# Side-chain replacements in a nanobody against ribonuclease P protein component 1

The target is ribonuclease P protein component 1.

Target sequence: MNKDKIIEFLRGEFIGEKVEIIDSTNRDLINIKGRIIDETKNMFELETDKGIKKVQKKICKFKFLNEKIIIDGKIINYRPEDRLIKKFKDW

Starting nanobody, numbered sequentially rather than by an antibody scheme: QVQLVETGGGLVQPGGSLRLSCTASGYTFSKYAMNWVRQAPGKGLEWLSGIAPFDGSGYYVDSVKGRFTISRDNAKNTLYLQMNSLQPDDTAVYFCARSVGWFIQIEGYEYWGQGTQVTVSS

Predicted complex (target, then binder):
């Protein structure tokens, strides 16, 4: 995936995206896999095989399974509407 | 032009250690996530580890967690991979690869080194 497509993805809707939490300061979150079903500034709601989990973005590192990228949740800790207009020039 | 050069490969006994280096030029090293990937004989590319530019956080595939440590020295434009407890299955050509930006990519790299051979045998 080239840089322009990654930036377009980061500005887009995360609902429906499949993720795995590959790192977190809360060790209980590591290895959780799920589909994002809701997003706020600070949180994702993940639909997992064991139910719905709310997770803090800023303490997690997410592997986006279809896009095959790893994103630090701190850098996407914005409301969805605010992320849409964010400039990712020096990300 | 972007250049990446791996060094530090060689022959090592099972249980041994090696430290790989990747020297980068032609871009602002400190702005990009960097990765180590390998290719064993007759196999595809396997992403091993990536390191973010801003906080230096390292990420690893499960098979190397606890044995391999990724690090970088932005002042020297150099990426490192410390490999401990090496086993015959670690035999491969090891490449460093640059992400398109600050994000760690697991595949689809535009810039690669030529690779360095690591052979683990008794």
């Amino acid at each position: 995936m080239n840089k322009d497509k990654i930036i377009e993805f980061l500005r887009g809707e995360f609902i429906g995206e499949k993720v795995e939490i590959i790192d977190s300061t809360n060790r209980d979150l590591i290895n959780i896999k799920g589909r994002i079903i809701d997003e706020t500034k600070n949180m994702f709601e993940l639909e997992t095989d064991k139910g719905i989990k709310k997770v803090q973005k800023k303490i997690c590192k997410f592997k986006f399974l279809n896009e095959k990228i790893i994103i630090d949740g701190k850098i996407i800790n914005y409301r969805p509407e605010d992320r849409l207009i964010k400039k990712f020039k020096d990300w | 032009q972007v250049q990446l050069v791996e060094t530090g490969g060689g022959l090592v006994q099972p249980g041994g250690s090696l430290r790989l280096s990747c020297t980068a030029s032609g871009y602002t090293f400190s702005k990009y996530a960097m990765n180590w990937v390998r290719q064993a004989p007759g196999k595809g590319l396997e992403w091993l580890s990536g390191i973010a530019p801003f906080d230096g956080s390292g990420y690893y595939v499960d098979s190397v967690k606890g044995r391999f440590t990724i690090s970088r020295d932005n002042a020297k434009n150099t990426l490192y991979l410390q490999m401990n407890s090496l086993q015959p299955d670690d035999t491969a050509v090891y490449f460093c690869a640059r992400s398109v930006g600050w994000f760690i990519q697991i595949e689809g790299y535009e810039y690669w080194g030529q690779g360095t051979q690591v052979t683990v045998s008794s």

All structures and binding effects described here are computed predictions, and none has been measured.

## 1. I106P

The predicted effect of I106P on binding is unfavorable relative to the starting design, which remains the template, meaning the best design so far. In CDR3, I106 lies against target K63, K68 and I70 and forms a main-chain hydrogen bond with K68. The mutant cannot be placed reliably on the target. Proline lacks an amide hydrogen and restricts the backbone, so it probably disrupts this pairing with a target strand.

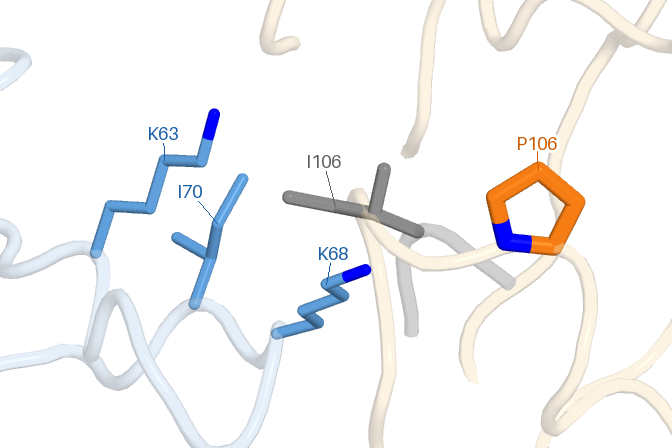
I106P laid onto the template's pose near target K63, K68 and I70, with the old side chain gray, the new one orange and target residues blue. Only one of the repeated predictions is pictured each time, with dashes for its possible hydrogen bonds; the discussion ignores those that don't recur across predictions.

## 2. F103I + I106L

For F103I + I106L, predicted affinity rises, and this mutant becomes the template. In CDR3, F103 touches target I6, L10 and W91, whereas I103 touches L10 and I69. L106 keeps the contacts of isoleucine and also reaches target I69, while binder Q105 gains a hydrogen bond to the backbone of target M1. The new aliphatic pair may fit better around target I69, but neither replacement can be credited alone.

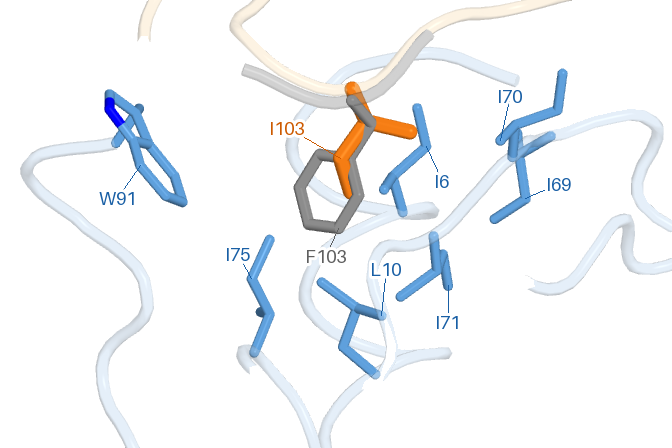
F103I among target I6, L10, I69, I70, I71, I75 and W91.

## 3. V100W + Q105F

The binder bearing V100W + Q105F is predicted to underperform the template. Both CDR3 side chains reach further: W100 adds target W91 to its contact with K3, and F105 meets target M1 and I69 as well as I6. Binder I103 also gains target I6. However, the hydrogen bond to target M1 disappears, and framework W47 leaves target I70. The added bulk may shift the binder in a way that extra nonpolar contact does not repay.

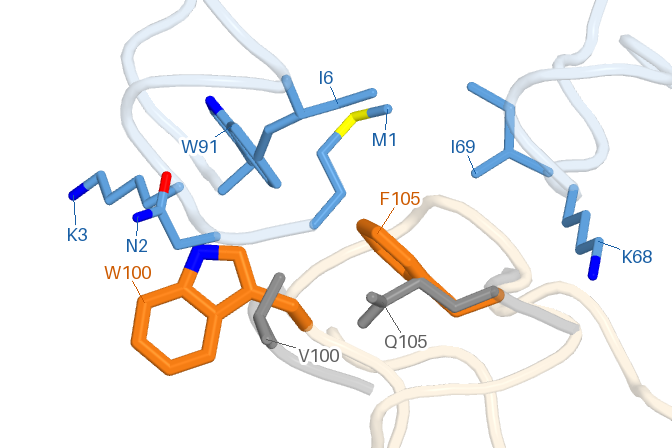
V100W + Q105F with target M1, K3, I6, I69 and W91.

## 4. E107D

As for E107D, the modelled binder holds the target much as the template does, and the template is kept. Either acid at this CDR3 position rests against target K68 and forms a salt bridge with it. The flexible lysine can presumably accommodate a partner shorter by one methylene group.

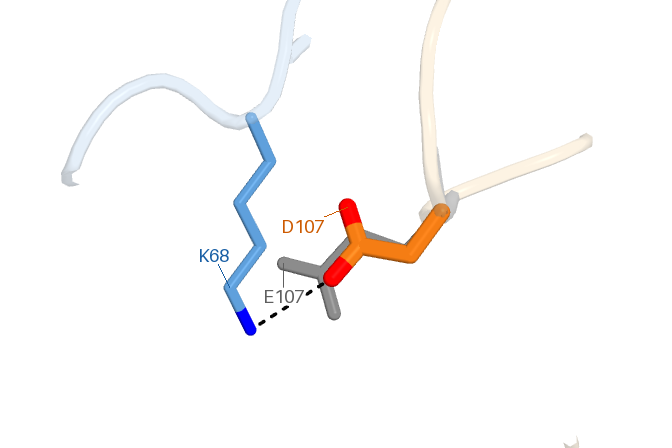
E107D beside target K68.

## 5. V100D

With V100D, the binder is expected to grip the target less well. Aspartate preserves valine's contact with target K3, adds N2 and hydrogen-bonds to the K3 backbone, while binder I103 picks up target I6. These gains do not explain the decline. One possibility is that stripping water from the carboxylate costs more than the hydrogen bond returns.

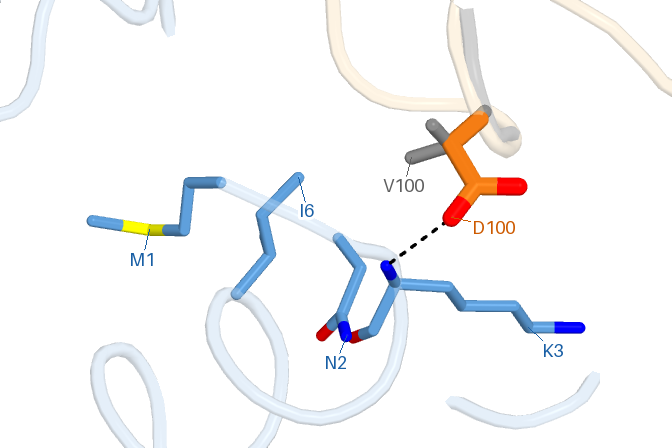
V100D near target M1, N2, K3 and I6.

## 6. Y59F + E107V

The prediction places Y59F + E107V below the template. In CDR2, F59 still covers target I22, K61 and I70, but lacks the hydroxyl that bonds to K61. In CDR3, V107 still touches target K68, but cannot form the salt bridge. Each replacement removes a polar interaction with a lysine, and either or both could be responsible.

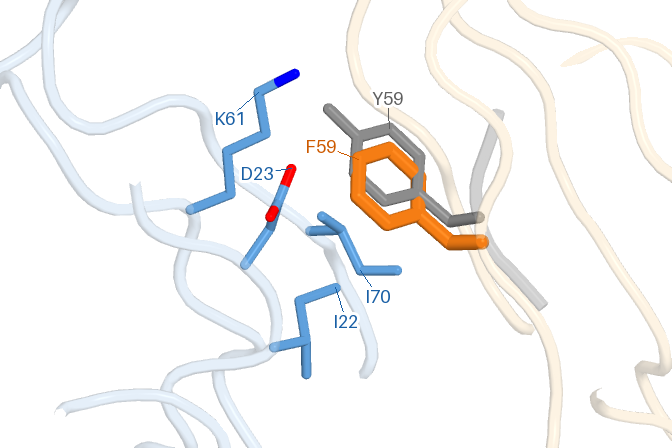
Y59F with target I22, D23, K61 and I70.

## 7. Y59K

The computed effect of Y59K is strongly unfavorable. Tyrosine lies across target I22, K61 and I70 and hydrogen-bonds to K61, whereas the lysine mutant has no dependable binding geometry. Losing the ring while bringing a positive charge near target K61 is a plausible cause.

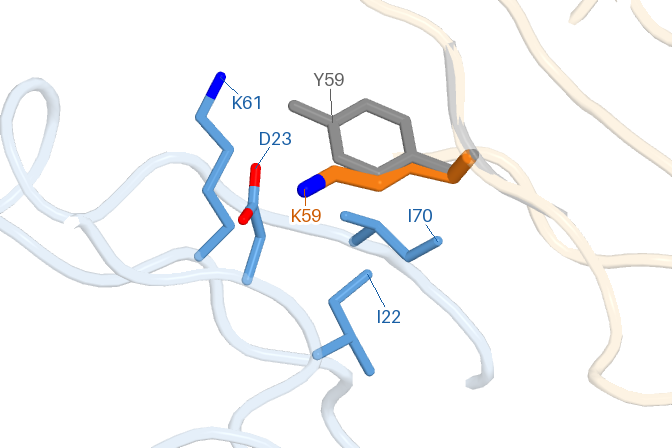
Y59K superimposed on the template's pose, near target I22, D23, K61 and I70.

## 8. F54L

For F54L, predicted affinity stays level, and the template retains phenylalanine. Although this CDR2 residue touches target I75 in the starting design, it has no persistent partner in the present template. Leucine finds none either, which fits the lack of effect.

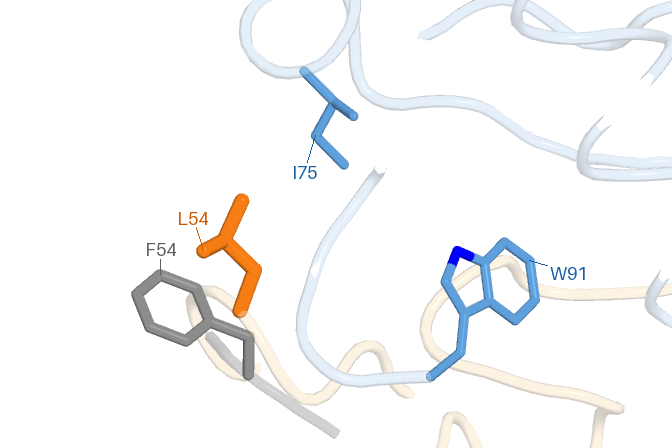
F54L with target I75 and W91.

## 9. A52F

The binder bearing A52F is predicted to outperform the template by a wide margin and takes its place. Alanine at this CDR2 position makes no lasting contact, but phenylalanine reaches target K61, I70, I71 and D72. The ring probably fills vacant space over these strand residues and buries nonpolar surface.

Other contacts adjust as well. Binder Y59 leaves target I70, settles against D23 and moves its hydrogen bond there from K61, while binder V100 gains target I6.

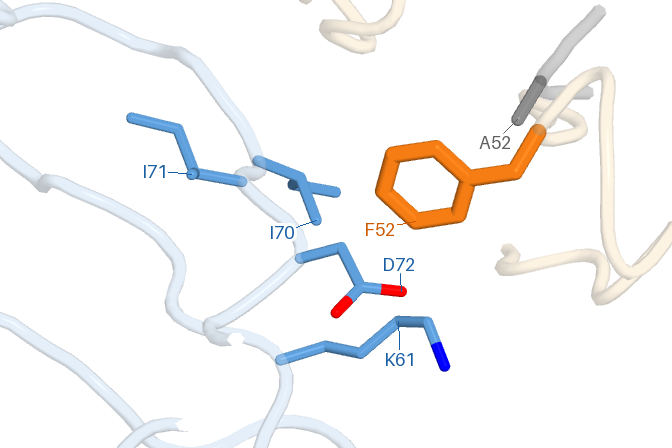
A52F with target K61, I70, I71 and D72.

## 10. Y59Q + I103F

In the case of Y59Q + I103F, modelled binding is looser. Q59 keeps target I22 and the hydrogen bond to D23, but trades packing against D23 and K61 for I70. In the template, I103 now nestles among target L10, I69, I71, I75 and W91; F103 gains I6 but loses I71, I75 and W91. Binder V100 also loses target I6 and W91, and binder Q105 its bond to target M1. The rigid ring may unsettle CDR3, although its effect cannot be separated from that of Y59Q.

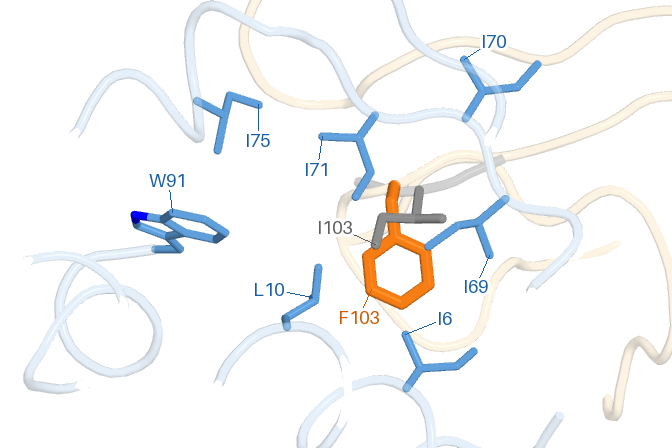
I103F among target I6, L10, I69, I70, I71, I75 and W91.

## 11. F52G

With F52G, the expected grip on the target is far weaker. Glycine keeps none of the ring's contacts with target K61, I70, I71 and D72. The hydrogen bond of binder Y59 returns from target D23 to K61, and binder V100 releases target I6. This near reversal of mutant 9 supports the inference that filling this space matters.

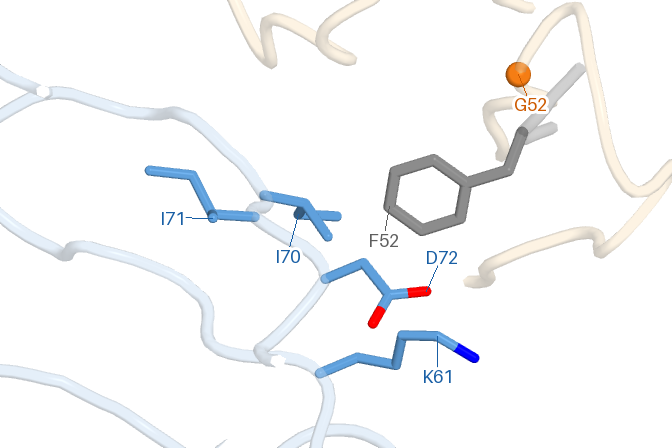
F52G with target K61, I70, I71 and D72.

## 12. W102P

The prediction puts W102P above the template, and the replacement is carried forward. Tryptophan in CDR3 touches target I75 and W91, while proline touches only W91, so the contacts do not account for the gain. Proline may hold the loop in a shape suited to binding. Unlike binder position 106, this one shows no main-chain hydrogen bond to the target that it could disrupt.

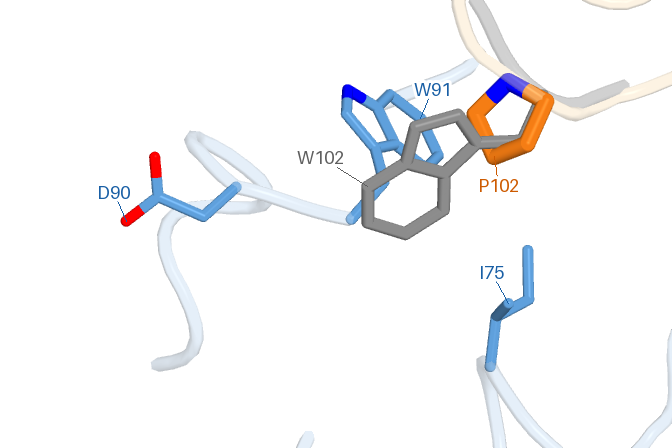
W102P near target I75, D90 and W91.

## 13. L106E

L106E has no appreciable predicted effect, so leucine stays. Glutamate preserves both the packing and the main-chain bond with target K68, gives up I69 and I70, and forms a salt bridge with K63. The new charge pair appears to offset the lost nonpolar contact.

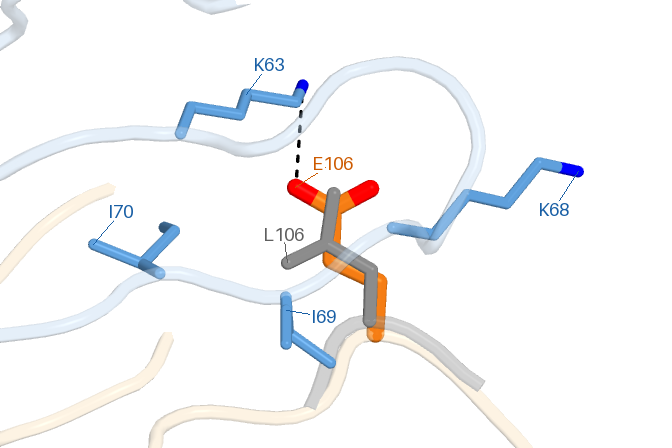
L106E with target K63, K68, I69 and I70.

## 14. S57D

For S57D, computed affinity holds steady, and the template is unchanged. Serine in CDR2 only grazes target K61. Aspartate forms a salt bridge with that lysine but also approaches the negative charge of target D23, and binder I103 loses target L10. The gain and the penalties may roughly cancel.

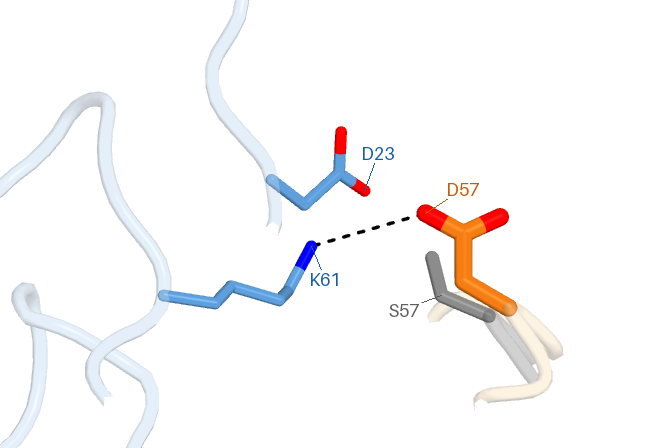
S57D near target D23 and K61.

## 15. L106I + E107Q

The binder bearing L106I + E107Q is predicted to perform like the template and is not adopted. I106 exchanges target I69 for K63 while keeping K68, I70 and the main-chain bond. Q107 rests on target K68 without a salt bridge. Unless the replacements compensate for each other, neither that bridge nor the choice between leucine and isoleucine seems decisive.

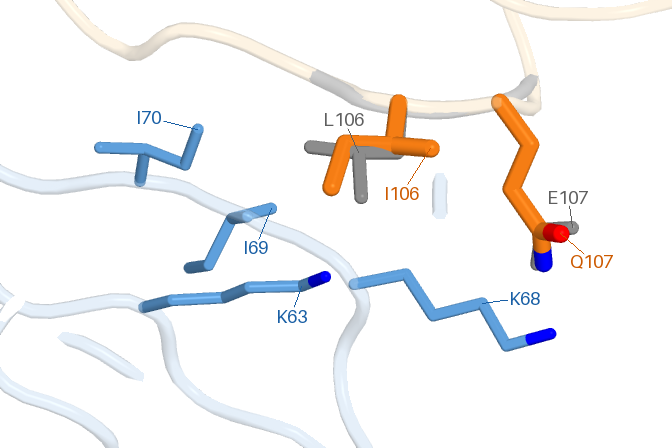
L106I + E107Q with target K63, K68, I69 and I70.

## 16. G101Q

As for G101Q, the modelled binder holds the target more loosely. Glycine in CDR3 just brushes target W91, and glutamine makes only glancing contact with K89, D90 and W91. Such marginal contacts explain little, but the loop may need a backbone conformation that glycine adopts more readily.

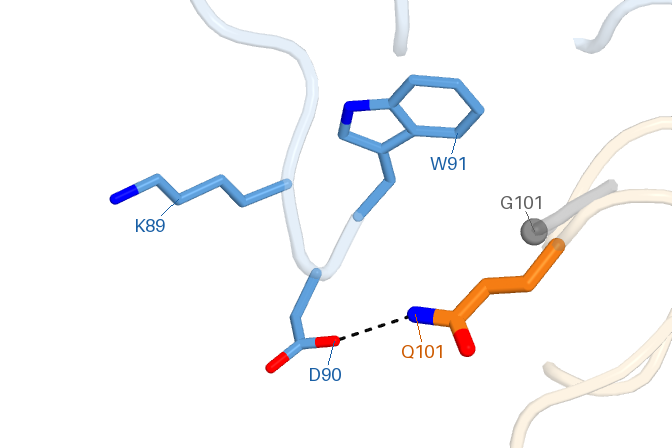
G101Q near target K89, D90 and W91.

## 17. D55N

With D55N, the expected grip is about the same, and the template keeps aspartate. In CDR2, D55 forms a salt bridge with target K61 but lies close to the like-charged D72. Neutral asparagine only skims both, so attraction and repulsion are probably lost together.

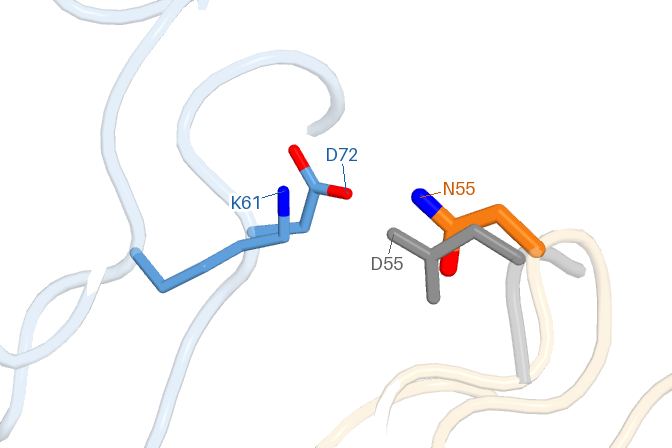
D55N near target K61 and D72.

## The final design and what the target favors

The best design overall is mutant 12, which carries A52F + W102P + F103I + I106L and is predicted, with a confidently modelled interface, to bind far better than the starting nanobody.

Final sequence: QVQLVETGGGLVQPGGSLRLSCTASGYTFSKYAMNWVRQAPGKGLEWLSGIFPFDGSGYYVDSVKGRFTISRDNAKNTLYLQMNSLQPDDTAVYFCARSVGPIIQLEGYEYWGQGTQVTVSS

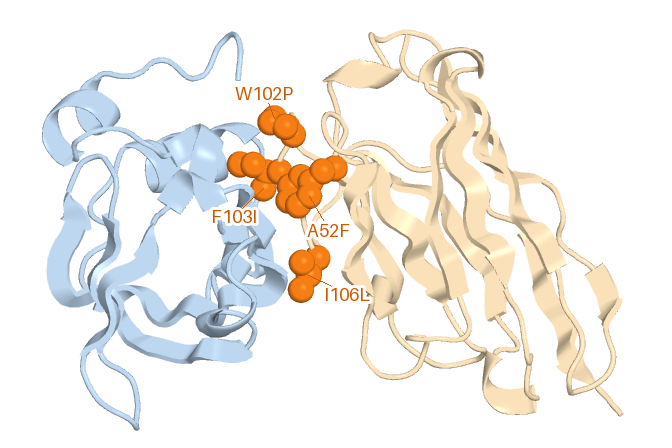
The whole final complex, with the target pale blue, the binder pale orange and the side chains that differ from the start as orange spheres.

The predictions favor a binder that covers the target's nonpolar surface around I70, using CDR2, CDR3 and framework W47. The clearest preference is for a large hydrophobic side chain at binder position 52, where phenylalanine far surpasses alanine and glycine. At position 59, tyrosine supplies both a ring and a hydrogen bond. Every mutant lacking it fares worse, although only lysine is tested alone.

In CDR3, the favored designs pair the backbone of positions 104 and 106 with target I70 and K68. Position 106 accepts leucine, isoleucine or glutamate, but proline should be avoided there. Isoleucine appears to suit position 103 better than phenylalanine, on the evidence of double mutants only. The predictions also favor compact, nonpolar V100, followed by G101 and P102, and the best design retains Q105 with its bond to target M1. They disfavor aspartate at 100, glutamine at 101, and aromatic residues placed together at 100 and 105.

Salt bridges from binder positions 55, 57, 106 and 107 bring little net predicted benefit. Around target K61, this may be because D23 and D72 repel an incoming acid. Well-fitted nonpolar packing and intact backbone pairing appear to count for more than added charge.